# Recognition of a fungal profilin by a minibinder

The target is profilin from Sordariomyceta.

Target sequence: MSWQAYVDSSLVGSGHLDKGAIISVAGDSVWATTPGFTVQPTETKNVVAALAGGDAADKLWTEGIYIAGERFVVFKAEGRSIYGRKGREGIVIVKTTQAILIGHYGDGVQAGNAASTVENLGDYLVKSGY

Starting binder sequence: EFRRLLRFLRRILEVLEERGLEDEEQRELYEIVRKGEDAWRKKREEEDEDEEDEEEEEEYIEAIIDVMEDDFPDYYDEIRYELEED

The predicted pose of the binder on its target:
Amino acid sequence: MSWQAYVDSSLVGSGHLDKGAIISVAGDSVWATTPGFTVQPTETKNVVAALAGGDAADKLWTEGIYIAGERFVVFKAEGRSIYGRKGREGIVIVKTTQAILIGHYGDGVQAGNAASTVENLGDYLVKSGY
Amino acid sequence: EFRRLLRFLRRILEVLEERGLEDEEQRELYEIVRKGEDAWRKKREEEDEDEEDEEEEEEYIEAIIDVMEDDFPDYYDEIRYELEED
């Protein structure tokens, strides 16, 4: 299964996310993304730094995190995961061994269902060596 | 409105602490709220607060309320009356 198929089928096809992206764990390459969902290089750099911990992770709570040009209020930043909210929309970011998964959900979606969708794909990829 | 939202955030922590954090759902909600509240409290204590800071913290608290309403409805229902009191 291609990386785009993971985005299109496992993330968006779940019905719990309307957009998704998969990038390298180093944040320097976009492996797949939903057309029009453009995660910017400065944003991936910040995601990598935040997932590594330290000052960048501490600042997420007050500064938020930017994905595709939008600011999300962070309400979880622990371990391999960052969850954010913008009104009734949200973002779920999950790090695996070789990748970072990014899912966006819109109004009418429960944050827990969106988070589970991305976390489950993350678990699958980790078990598959990614 | 900021003070009302701030009281609600603090009340969430009090309720969860009183219940003893006995299951994973309670611990997850507590951790979510605790880390955010701590970060915002430190910012208020270390810097002069301005109108943008209050608006940003209100946005954070509203995001927490939305998460509770969506994912922790029993806890939301239990304490939402606190949001209605003056």

All structures and outcomes here are computed predictions, not measurements.

## 1. E56F/V67F

The model says E56F/V67F strengthens the interface with the target. On binder helix 3, E56 only grazes target T62, whereas F56 lies against target T62, E63, G64, R71 and V73. F67 keeps valine's contact with target F75 and adds R85 and A111. The two rings probably bury enough surface to outweigh small losses, including the salt bridge from binder E28 to target K76. This design becomes the baseline.

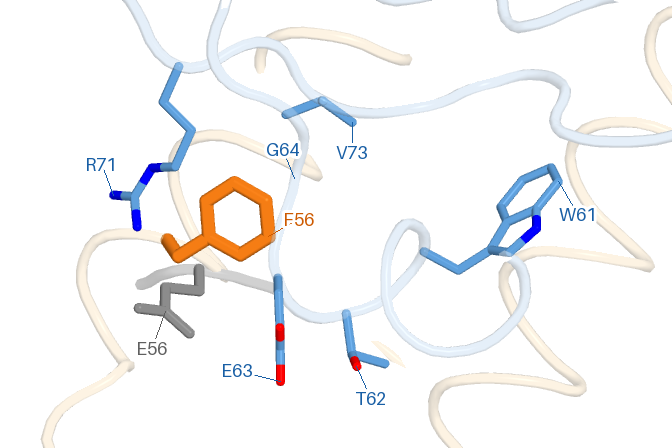
E56F, with the old side chain in gray, the new one in orange and target residues, including T62, R71 and V73, in blue. Only one of the repeated predictions is pictured each time, with dashes for its possible hydrogen bonds; some don't hold up in repeat predictions, and the text doesn't count them.

## 2. F56V/Y60V

Predicted engagement of the target by the F56V/Y60V variant wanes sharply, and no reliable binding pose emerges. In the baseline, both helix 3 rings rest on target V73. Valines are hydrophobic too, but may be too short to cover that strand. The baseline stands.

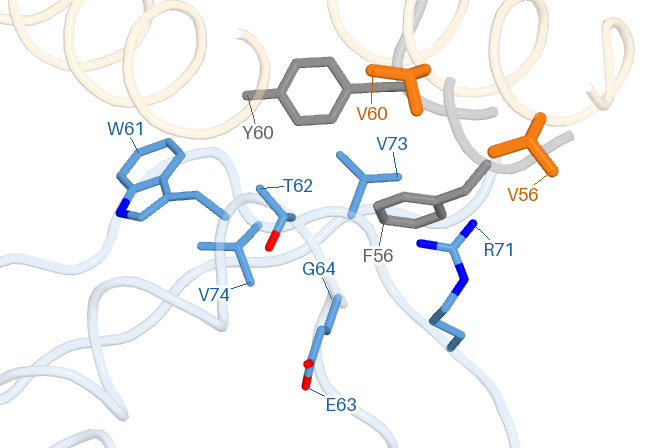
F56V/Y60V beside target W61, R71 and V73.

## 3. Y60R/D71H

For the Y60R/D71H variant, predicted affinity declines steeply, with no dependable pose. Arginine puts a charge where binder Y60 meets the nonpolar target V73. Histidine replaces an aspartate that hydrogen-bonds to the backbone of target A111 and G112. Either edit could be responsible, and neither is kept.

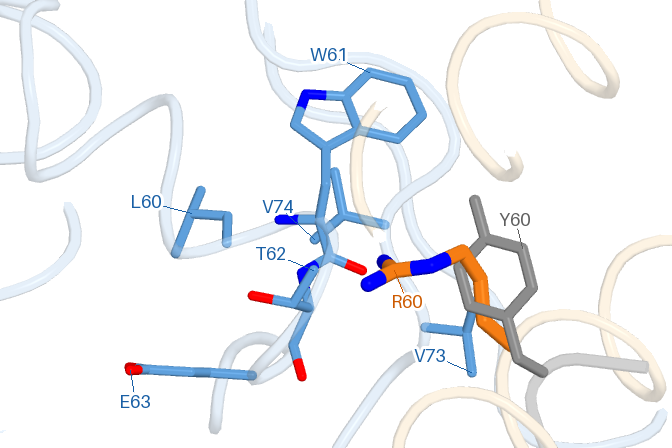
Y60R, laid onto the baseline pose, near target W61 and V73.

## 4. A39Y/F67W

The model says A39Y/F67W weakens the interface. On binder helix 2, Y39 adds target D58 to alanine's contact with W61. W67 still meets target F75 and R85 but loses A111, and binder D66 leaves target G87. The larger indole may fit less well than phenylalanine, though tyrosine could share the blame. Both edits are dropped.

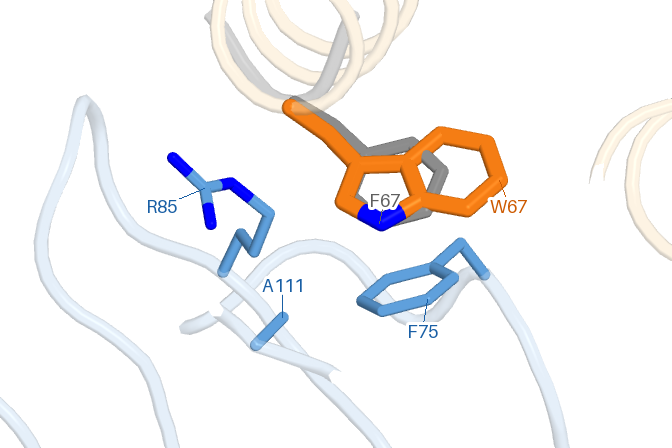
F67W among target F75, R85 and A111.

## 5. F56Y/D66I

Modelled engagement by the F56Y/D66I variant falls greatly. Y56 keeps most of phenylalanine's contacts and hydrogen-bonds to the backbone of target G64. I66, on helix 3, still touches target R88 but gives up aspartate's salt bridge to it and the contact with G87. The lost charge pair or a poorly accommodated hydroxyl might explain the fall. The baseline is unchanged.

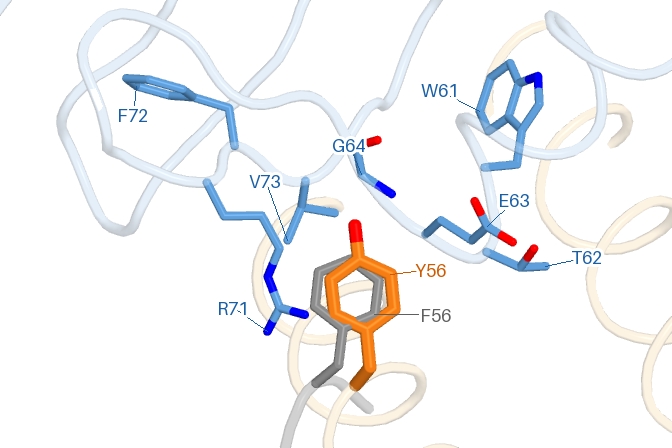
F56Y beside target G64, R71 and V73.

## 6. K43R/D66E

For the K43R/D66E variant, expected affinity declines. On helix 2, R43 adds hydrogen bonds to target T62, against which lysine only rests. E66 stays against target G87 and R88 but forms no salt bridge, perhaps because the extra methylene misplaces its carboxylate. Conserving a charge need not conserve its pairing. Neither edit is retained.

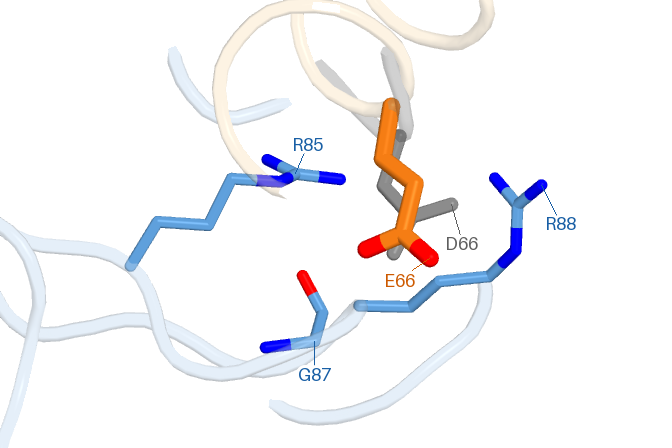
D66E near target R85, G87 and R88.

## 7. W40F/D71L

According to the model, W40F/D71L weakens the interface. F40, on helix 2, keeps target T62 and adds W61. Leucine's side chain cannot hydrogen-bond, and L71 loses all of aspartate's contacts with target Q110, A111 and G112. Binder D66 also parts from target G87 and R88, suggesting that this end of helix 3 loosens. The baseline stays.

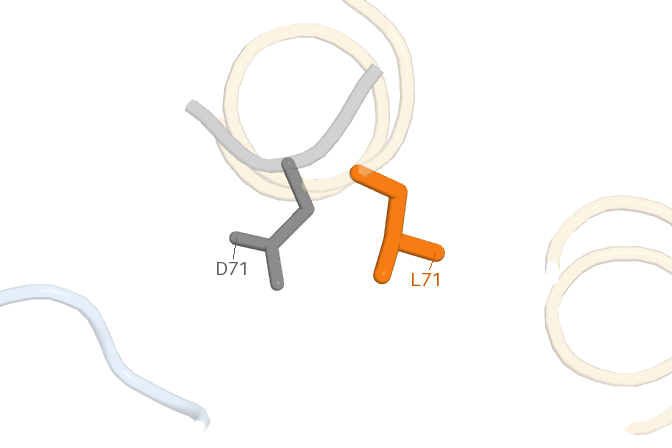
D71L, with the baseline binder laid onto the new pose and no target residue close enough to draw.

## 8. E59Q/Y60E

Computed engagement by the E59Q/Y60E variant drops sharply, and the binder cannot be placed with confidence. Glutamine removes the charge that pairs binder E59 with target R71, while glutamate replaces the ring on target V73 with a carboxylate. Both changes are plausibly costly, and both are discarded.

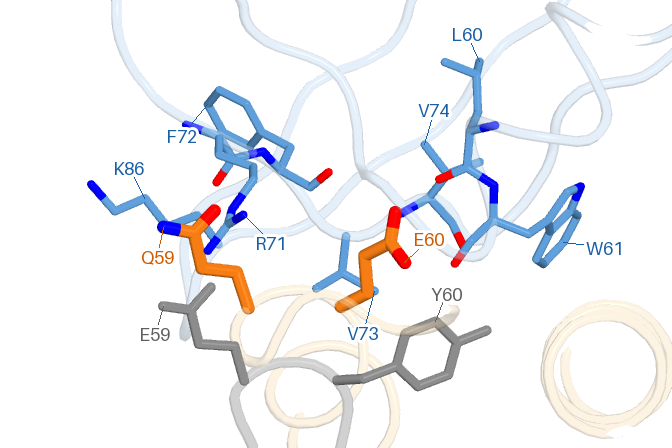
E59Q/Y60E, laid onto the baseline pose, near target R71 and V73.

## 9. G36M/A39L

For the G36M/A39L variant, predicted affinity improves. On helix 2, G36 scarcely reaches target W61, whereas M36 lies against both W61 and F75. L39 adds target D58 to its contact with W61. Together they probably fill space around the target's indole.

Binder K35 trades a salt bridge with target E78 for one with D58, binder D53 pairs with target R71, and binder Y60 hydrogen-bonds to the target W61 backbone. Binder F56 gives up target T62 and G64. This design is the new baseline.

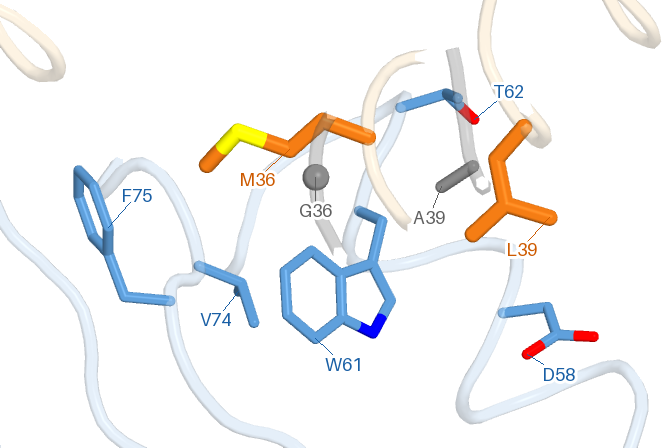
G36M/A39L beside target D58, W61 and F75.

## 10. D66I/D71E

The model says D66I/D71E strengthens the interface. In the current baseline, both aspartates merely brush the target. I66 now rests on target G87 and R88, the longer E71 reaches a salt bridge with target R85, and binder I64 gains target F75. D66I also appears in design 5, but with a different partner edit and at the cost of a salt bridge, so its value may depend on context. Both edits enter the baseline.

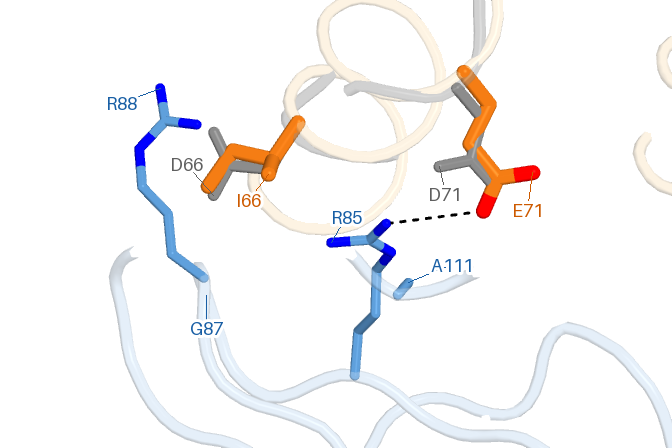
D66I/D71E among target R85, G87 and R88.

## 11. W40Q/Y60Q

Predicted engagement by the W40Q/Y60Q variant wanes greatly, leaving no credible pose. In the baseline, binder W40 covers target T62, and binder Y60 touches target V73 and the W61 backbone. Two flexible amides probably cannot replace that aromatic surface. The baseline holds.

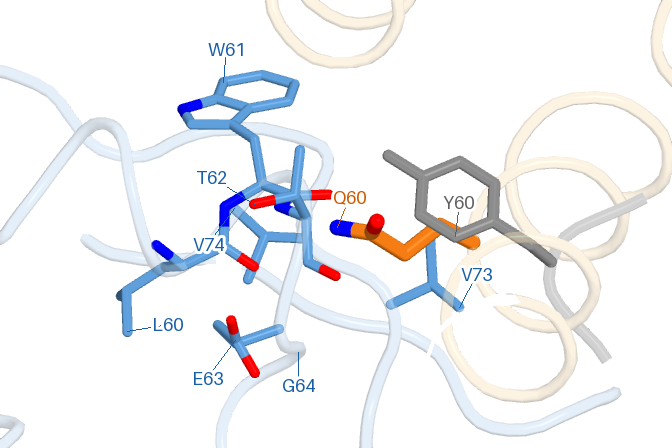
Y60Q, laid onto the baseline pose, near target W61 and V73.

## 12. L39Q/Y60F

For the L39Q/Y60F variant, modelled affinity declines. Q39 touches target D58 and W61 as leucine does, but is more polar. F60 stays on target V73 but lacks the hydroxyl, and the hydrogen bond to the W61 backbone disappears. So does the bridge from binder D53 to target R71. The loss is milder than in earlier designs that remove this ring, but neither edit is kept.

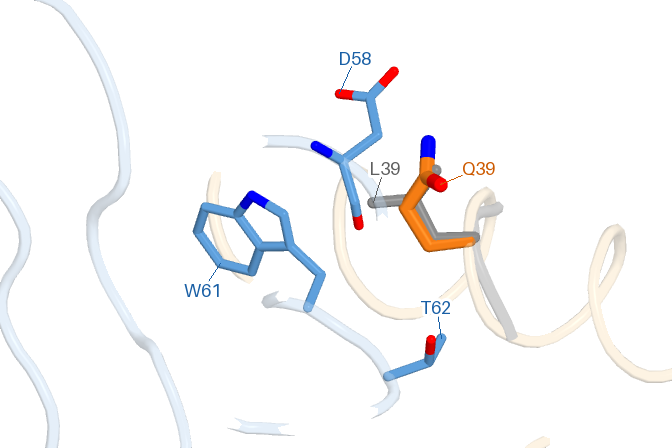
L39Q beside target D58, W61 and T62.

## 13. Y60Q/R80M

The model says Y60Q/R80M greatly weakens the interface. Q60 preserves both tyrosine contacts, and binder F56 even regains target T62 and G64, so the contacts do not explain the result. Binder position 80, on helix 4, has no lasting target contact before or after, making the lost ring the likelier cause. The baseline remains.

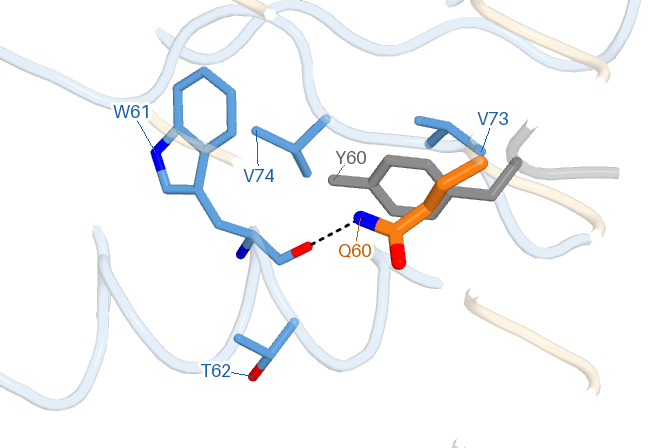
Y60Q beside target W61 and V73.

## 14. L16A/I65K

Expected engagement by the L16A/I65K variant persists essentially unchanged. Binder positions 16, on helix 1, and 65, on helix 3, make no sustained target contact in either design, which probably explains their tolerance. The edits are not carried forward.

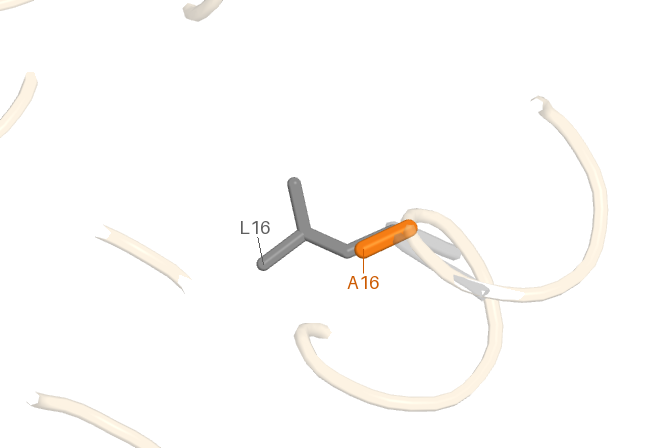
L16A, with no target residue close enough to draw.

## 15. R34K/Y60Q

For the R34K/Y60Q variant, predicted affinity declines steeply. Binder position 34, on helix 2, stays off the interface. Q60 touches target V73 but here lacks the hydrogen bond to the W61 backbone. Y60Q now accompanies a large loss with three different partner edits, which strongly implicates it. The baseline is retained.

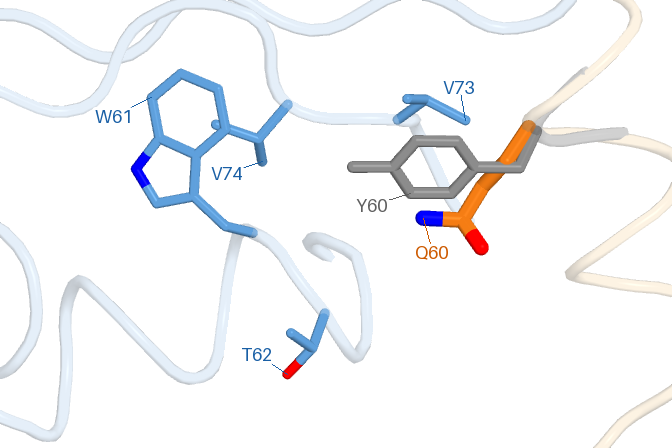
Y60Q near target W61, T62 and V73.

## 16. L39W/A63G

The model says L39W/A63G severely weakens the interface, and it yields no trustworthy pose. Tryptophan may crowd target D58 and W61, where leucine fits. Glycine removes the methyl group that touches target V73 and F75, and may destabilize helix 3. Both edits are set aside.

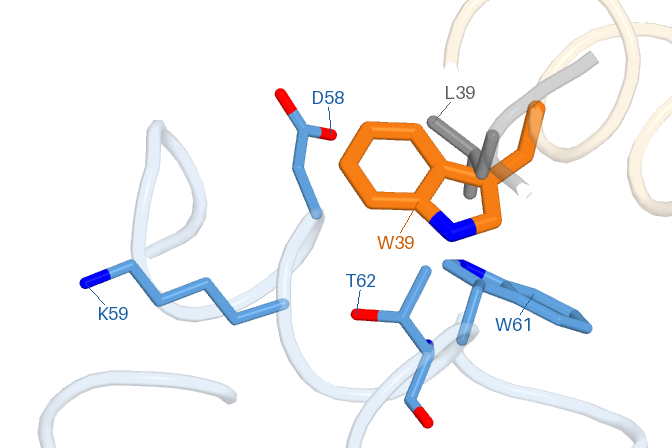
L39W beside target D58 and W61.

## What the target wants from a binder

The best design is design 10, which carries G36M/A39L/E56F/D66I/V67F/D71E. Its interface is confidently modelled and predicted to be far better than the starting one.

Final binder sequence: EFRRLLRFLRRILEVLEERGLEDEEQRELYEIVRKMEDLWRKKREEEDEDEEDEEFEEEYIEAIIIFMEDEFPDYYDEIRYELEED

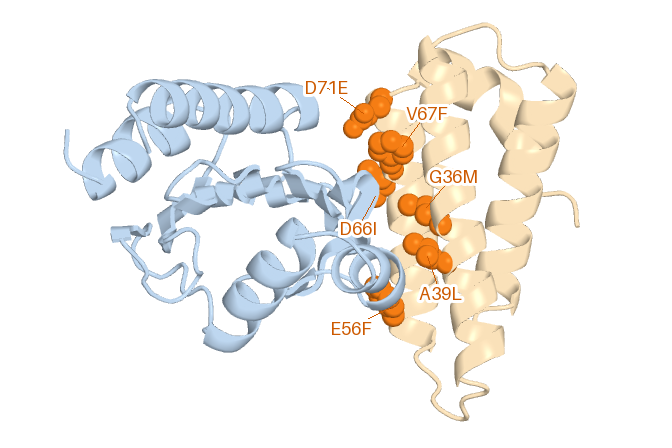
The final complex, with the target in pale blue, the binder in pale orange and side chains that differ from the start as orange spheres.

The predictions favor a nonpolar core over target W61, V73 and F75. Binder helix 3 supplies the rings of F56, Y60 and F67, the small A63, and I64. Helix 2 supplies the medium-sized M36 and L39 around target W61, with W40 and K43 on target T62. Tyrosine at binder position 60 has the strongest support, since every design replacing it fares worse.

Around this core, the predictions favor complementary charges. Binder D53 and E59 pair with target R71, D70 and E71 with target R85, and E69 with target R88, while binder K35 pairs with target D58. Binder position 66 can be nonpolar, at least alongside E71. One possible repulsion, between binder E47 and target E63, remains untested.

The predictions argue against losing the ring at binder position 60. More tentatively, because edits come in pairs, they disfavor aromatic bulk at 39, valine or tyrosine at 56, glycine at 63, tryptophan at 67 and leucine at 71.